Biochemist: The target is a helix-turn-helix type 11 domain-containing protein, possibly a single domain of it: MTIKPSKTQTSFLRRLLVAYLIDNDFNTVPKIIDATGMPRRTAQDTIKALHEIEVKIEQSARGEYRITDWGAVNKDWVKNNLRHVCEVLSYLNVEI

The binder is an antibody Fv that starts as: VH: QITLKESGPTLVKPTQTLTLTCTVSGFDLAFGPVHWIRQPPGKALEWLGVILSEKNHAYNAAFMSRLTITKDNSKNQVVLTMNNMDPVDTATYYCARSGDYSPSFAYWGQGTLVTVSS VL: DIQMTQSPSSLSASVGDRVTITCKASQDIDMDIAWYQQKPGKAPKLLIYDVTNRATGVPDRFSGSGYGTDFTFTISSLQPEDIATYFCQQNSGRPRTFGQGTKLEIK

Backbone model:
Amino acid sequence: MTIKPSKTQTSFLRRLLVAYLIDNDFNTVPKIIDATGMPRRTAQDTIKALHEIEVKIEQSARGEYRITDWGAVNKDWVKNNLRHVCEVLSYLNVEI
Amino acid sequence: QITLKESGPTLVKPTQTLTLTCTVSGFDLAFGPVHWIRQPPGKALEWLGVILSEKNHAYNAAFMSRLTITKDNSKNQVVLTMNNMDPVDTATYYCARSGDYSPSFAYWGQGTLVTVSS
Amino acid sequence: DIQMTQSPSSLSASVGDRVTITCKASQDIDMDIAWYQQKPGKAPKLLIYDVTNRATGVPDRFSGSGYGTDFTFTISSLQPEDIATYFCQQNSGRPRTFGQGTKLEIK
Repeated sequence: MTIKPSKTQTSFLRRLLVAYLIDNDFNTVPKIIDATGMPRRTAQDTIKALHEIEVKIEQSARGEYRITDWGAVNKDWVKNNLRHVCEVLSYLNVEI
Repeated sequence: QITLKESGPTLVKPTQTLTLTCTVSGFDLAFGPVHWIRQPPGKALEWLGVILSEKNHAYNAAFMSRLTITKDNSKNQVVLTMNNMDPVDTATYYCARSGDYSPSFAYWGQGTLVTVSS
Repeated sequence: DIQMTQSPSSLSASVGDRVTITCKASQDIDMDIAWYQQKPGKAPKLLIYDVTNRATGVPDRFSGSGYGTDFTFTISSLQPEDIATYFCQQNSGRPRTFGQGTKLEIK
């Protein structure tokens, strides 16, 4: 292991990954867990933390999330760098 | 109405490859992860794996060397393939889906018993 | 892997009795537990998720409690149709793992 990602880096990239999943219709906590293998608490905390990077979401009565505003985040960058994001987070099979 | 149904052979000889098909309806398979779970007679359920897409799947490490899960969204089918079957693999095989609010398995197929015997 | 240790392995009780089944997780799983009912020859049926939430259509005689590693499933007044095997399942980590089950019989 030559480089260990910082907690700041992993927290930020996890938020980007979760936003990407929501925007691609993997938009409930169970779907995010199934896609990433992250613990439920991690998925829920990451969703709650999206507002900290100015990504705005809404939740339906059925627990489905939707991105209403990406803020300063460039979603094309997330799409084009998904493999890098997943490698840093050690989520090996997160492709859509 | 969300449904899942397993189909495939009920008898397999040792060393042969098992292929089971889960046919789903009532949700968009393209965005609905599907799990495979088995239950040996009189024993606890064992999670085998999950598939979201051709490139997004995960397998229980205990089975990953011989397990493949694939899907065809246009046919609403998820396919389990397990190589090198052994009598200890005799079990009822289920496909399942989580609920909308929790990763708990709210939707199950009826299951299919697969016997591995000479 | 997270082990789910369920007790008792079997239980005999009378109609109207309060029945309690426990699960202990080998590590902290927060609230990430479910309870299932399985009748002979049938698929499991989800009864309780996230410790305390009843699935749709599940009678309120079924309940759950606990947090962390120690969880309890309760049938407040046993009915004849409750004869089944009951088991817990953790949703905290991969692989998803299940308790061995409790076979519930009448008398």

Where do they meet?

Structural biologist: Every structure and binding effect here is computed rather than measured. Numbering is sequential along each chain; H: and L: mark the binder's heavy and light chains, and target residues have no prefix.

The heavy loops cover F26, I33, D34 and A35, reaching out to R62 and N93. H:H35, L:R94 and L:R96 converge on D34, while light-chain aspartates pair with R40 and R41. Each trial is compared with the parent, the best design so far.

Biochemist: What does H:D100E/L:R94K do?

Structural biologist: Predicted affinity falls sharply. In the parent, H:D100 in CDR-H3 forms a salt bridge with R62, while L:R94 in CDR-L3 hydrogen-bonds to the D34 backbone and lies against G37. Both substitutions preserve charge, so geometry probably matters, but the variant has no reliable placement and neither can be blamed individually.

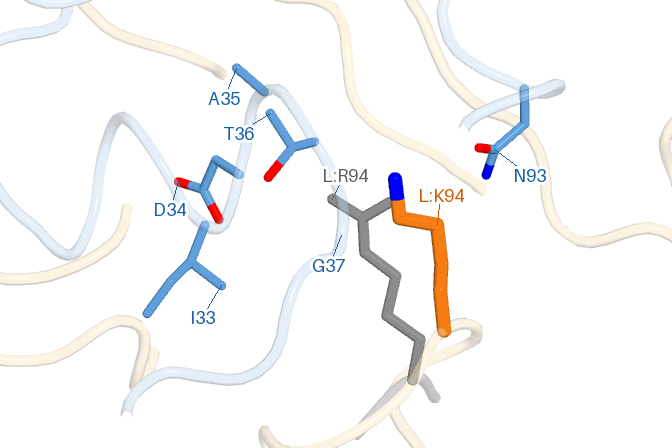
L:R94K near D34 and G37, with the old side chain gray, the new one orange and target residues blue. Each close-up shows one of several predicted models, with close polar atoms joined by dashes; the text counts only contacts that most of the models share.

Biochemist: And H:N56T, in CDR-H2?

Structural biologist: Here predicted affinity falls. Asparagine hydrogen-bonds to the backbones of A35 and N93. Threonine's contacts are uncertain; it may be too short to keep those bonds or offer useful packing instead.

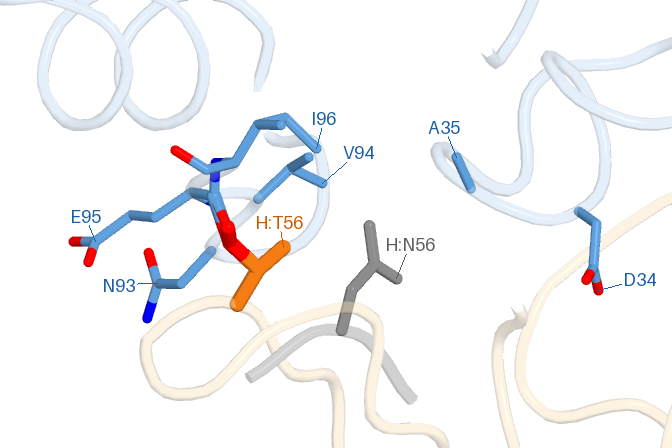
H:N56T beside A35, N93 and V94.

Biochemist: What about its neighbour, with H:H57Y?

Structural biologist: That also brings a fall in predicted affinity. The histidine bonds to N93 through its own backbone, which tyrosine could do too. With no dependable model of the variant complex, the contacts don't explain the loss.

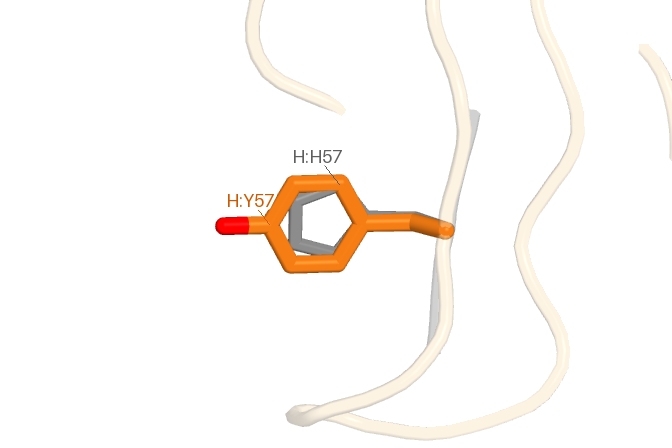
H:H57Y, with no target residue near enough to draw.

Biochemist: How does H:P103V fare in CDR-H3?

Structural biologist: Predicted affinity falls. Proline rests against I33, and where valine would settle is unclear. Both are nonpolar, so I suspect the ring's shape or its restraint on the loop matters.

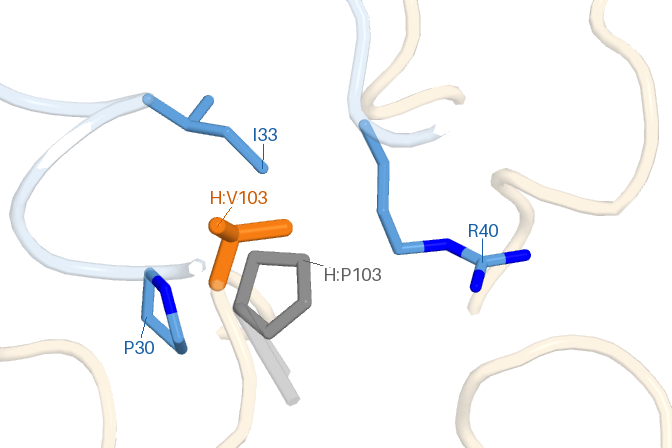
H:P103V with P30, I33 and R40.

Biochemist: What happens with H:N56D?

Structural biologist: There is a large fall in predicted affinity. Aspartate resembles asparagine in shape, but cannot donate hydrogen bonds to the A35 and N93 backbones. No clear binding mode emerges, though an uncompensated charge there would plausibly be costly.

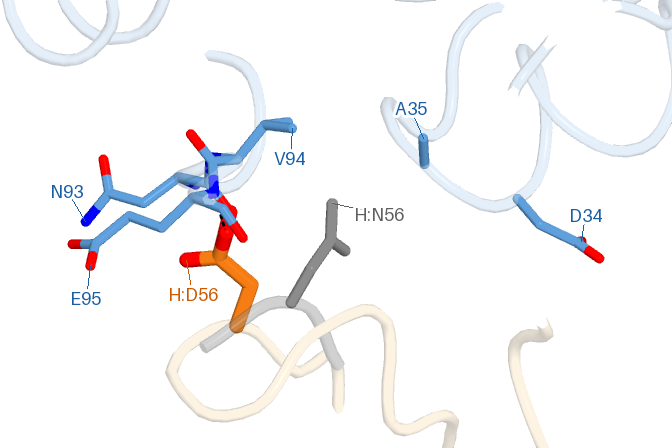
H:N56D near D34, A35, N93 and E95.

Biochemist: And aspartate in CDR-H3, H:Y101D?

Structural biologist: Predicted affinity falls. Tyrosine lies against R62. Aspartate could in principle pair with arginine, but no trustworthy arrangement shows that; the broad aromatic surface may be the better partner.

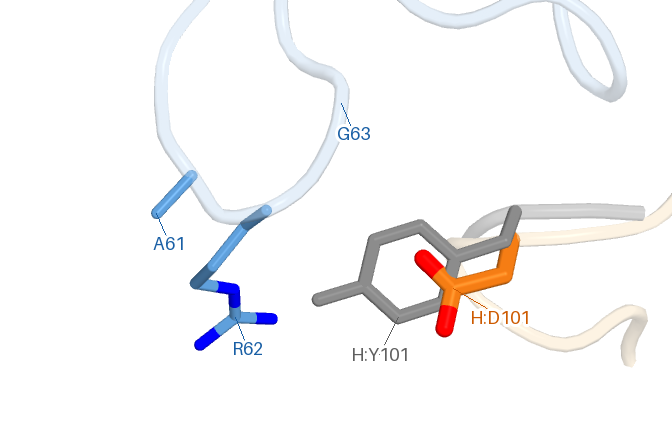
H:Y101D laid onto the parent's pose, beside A61, R62 and G63.

Biochemist: What does H:F31V do in CDR-H1?

Structural biologist: Predicted affinity rises, and this becomes the parent. Like phenylalanine, valine touches D25 and F26 and bonds through its backbone to K31. The smaller side chain may fit more easily, but the unchanged contacts don't establish why.

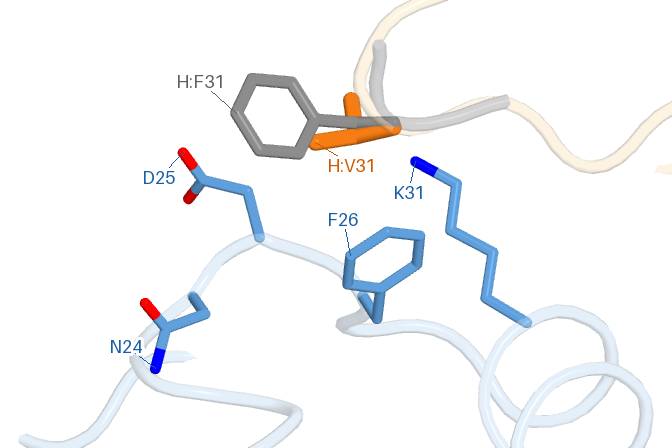
H:F31V against D25, F26 and K31.

Biochemist: How about L:D32E, in CDR-L1?

Structural biologist: Predicted affinity is essentially unchanged. Glutamate preserves the salt bridge to R40 and adds packing against it, as does H:P103. Either acid seems to serve, and the parent keeps aspartate.

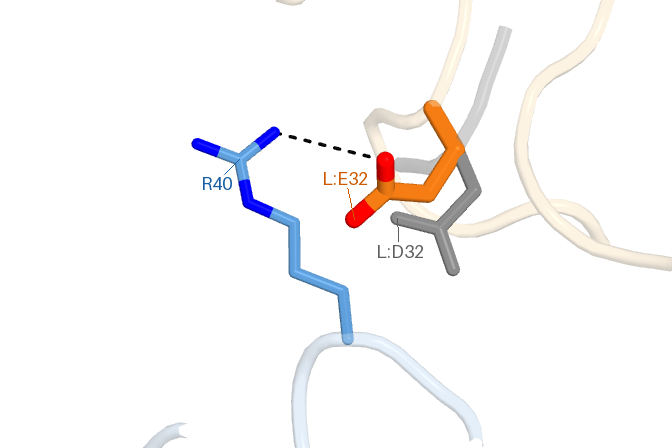
L:D32E beside R40.

Biochemist: What comes of H:H57K/H:Y101D?

Structural biologist: Predicted affinity falls steeply. In this parent H:H57 has no persistent target contact, while H:Y101 still leans on R62. The variant cannot be placed reliably. H:Y101D was unfavorable alone, but on a different parent, so lysine's share is uncertain.

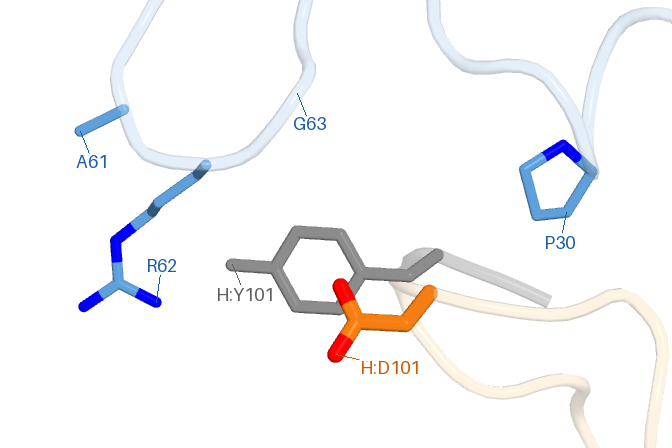
H:Y101D, with the variant superimposed on the parent's pose, near P30 and R62.

Biochemist: And H:L52E/H:D100E?

Structural biologist: Again, predicted affinity falls a long way. H:L52 in CDR-H2 nestles against F26, D34 and A35, whereas H:D100 now only grazes T28, P30 and R62. Glutamate seems ill suited to a largely nonpolar patch beside acidic D34, but the new contacts are unresolved and neither substitution is tested alone.

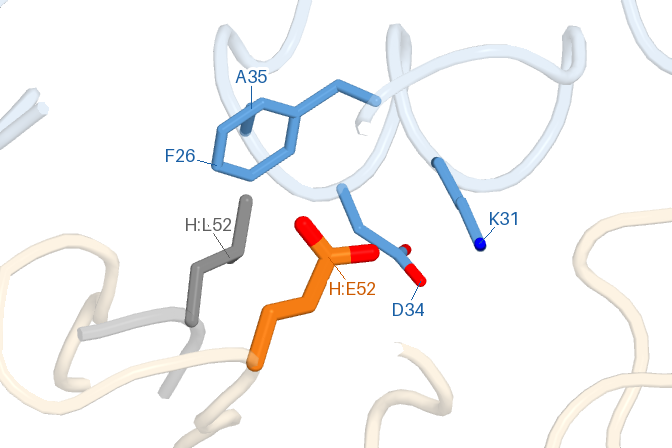
H:L52E with F26, D34 and A35.

Biochemist: What about H:V50R, also in CDR-H2?

Structural biologist: The fall in predicted affinity is large. Valine sits against D34. Arginine offers the opposite charge, yet yields no convincing complex, perhaps because it crowds a spot already attended by H:H35 and L:R96.

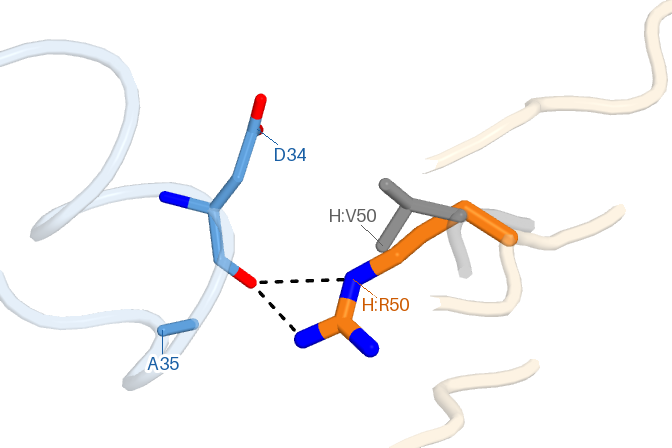
H:V50R beside D34 and A35.

Biochemist: How does L:R94L compare with the parent?

Structural biologist: Predicted affinity falls far below it. Leucine's position is uncertain, but its side chain cannot reproduce arginine's hydrogen bond to the D34 backbone. This single substitution suggests that nonpolar bulk near G37 is not enough.

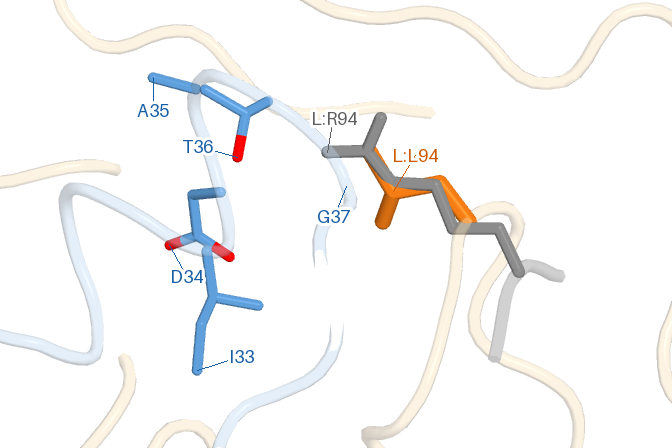
L:R94L alongside D34, T36 and G37.

Biochemist: What follows from H:S98A/L:M31T?

Structural biologist: Predicted affinity rises, and both join H:F31V in the parent. In CDR-H3, alanine only brushes P30 and D34, as serine does. In CDR-L1, threonine turns methionine's marginal contact with R40 into a hydrogen bond, and L:D50 gains packing against R40. A better hold on that arginine is plausible, though the trial doesn't separate the substitutions.

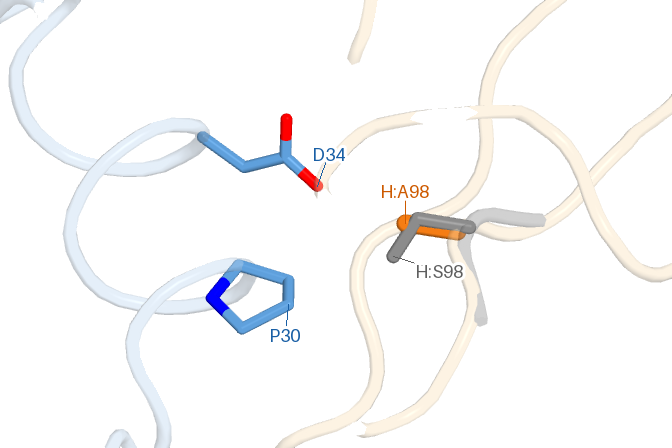
H:S98A near P30 and D34.

Biochemist: And H:V31K/H:P33M, both in CDR-H1?

Structural biologist: Predicted affinity falls heavily. The parent's valine contacts D25, F26 and K31, and its proline meets K31 and D34. Long, flexible replacements may spoil that compact fit, but the variant's binding mode is undetermined and either could be responsible.

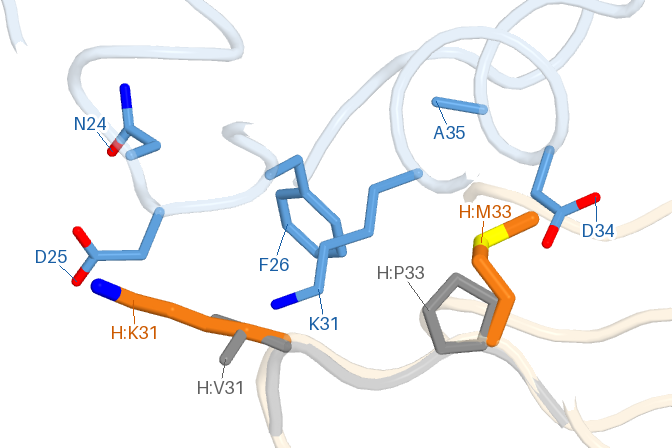
H:V31K/H:P33M overlaid on the parent's pose, with D25, F26, K31 and D34.

Biochemist: What does H:N56L do?

Structural biologist: Predicted affinity rises sharply, making this the parent. Asparagine's hydrogen bonds to the A35, N93 and V94 backbones give way to leucine packing against L82 and V94. The binder shifts: H:P33 meets F26, H:L52 reaches L92, and H:K55 bonds backbone to backbone with E95. Meanwhile H:V31 loses F26 and its bond to K31, and H:P33 also leaves K31.

I infer that this spot rewards a hydrophobic side chain with enough reach, which fits the losses with short threonine and charged aspartate.

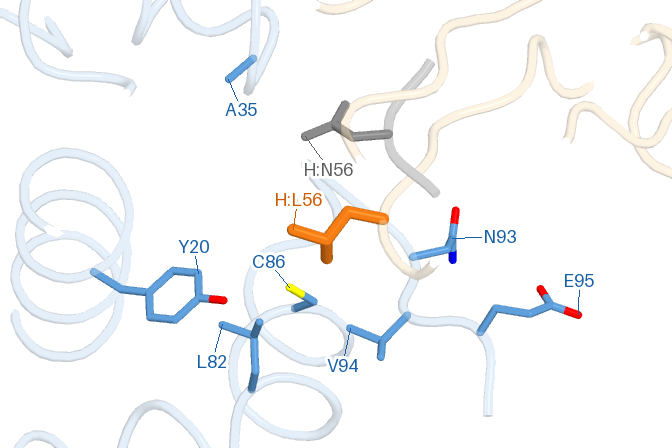
H:N56L among A35, L82, N93 and V94.

Biochemist: Which design is best overall?

Structural biologist: The one carrying H:F31V/H:N56L/H:S98A/L:M31T, with a confidently modelled interface and predicted affinity far above the start: VH: QITLKESGPTLVKPTQTLTLTCTVSGFDLAVGPVHWIRQPPGKALEWLGVILSEKLHAYNAAFMSRLTITKDNSKNQVVLTMNNMDPVDTATYYCARAGDYSPSFAYWGQGTLVTVSS VL: DIQMTQSPSSLSASVGDRVTITCKASQDIDTDIAWYQQKPGKAPKLLIYDVTNRATGVPDRFSGSGYGTDFTFTISSLQPEDIATYFCQQNSGRPRTFGQGTKLEIK

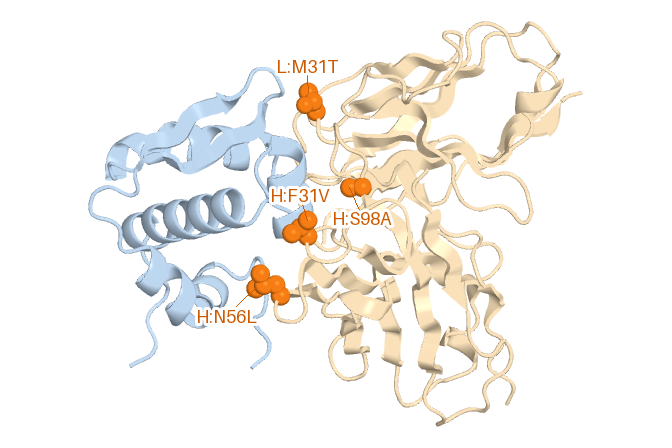
The whole final complex, with the target pale blue, the binder pale orange and side chains that differ from the start as orange spheres.

Biochemist: So what does this target want from a binder?

Structural biologist: The predictions favor hydrophobic packing from CDR-H2, with H:L56 against L82 and V94, and H:L52 against F26, A35 and L92. Compact nonpolar residues complete the fit: H:V31 at D25, H:P33 at F26 and D34, and H:P103 at I33 and D34.

They also favor specific polar partners: H:H35 for D34, L:R94 for the backbone from D34 to T36, and the acids L:D30, L:D32 and L:D50 around R40 and R41. H:A98 and L:T31 are supported only as a pair, and the threonine's hydrogen bond is not evident in the final model.

They argue against threonine or aspartate at H:56, arginine at H:50, tyrosine at H:57, aspartate at H:101, valine at H:103 and leucine at L:94. Even beside a charged target residue, they do not favor trading a well-fitting side chain for the opposite charge.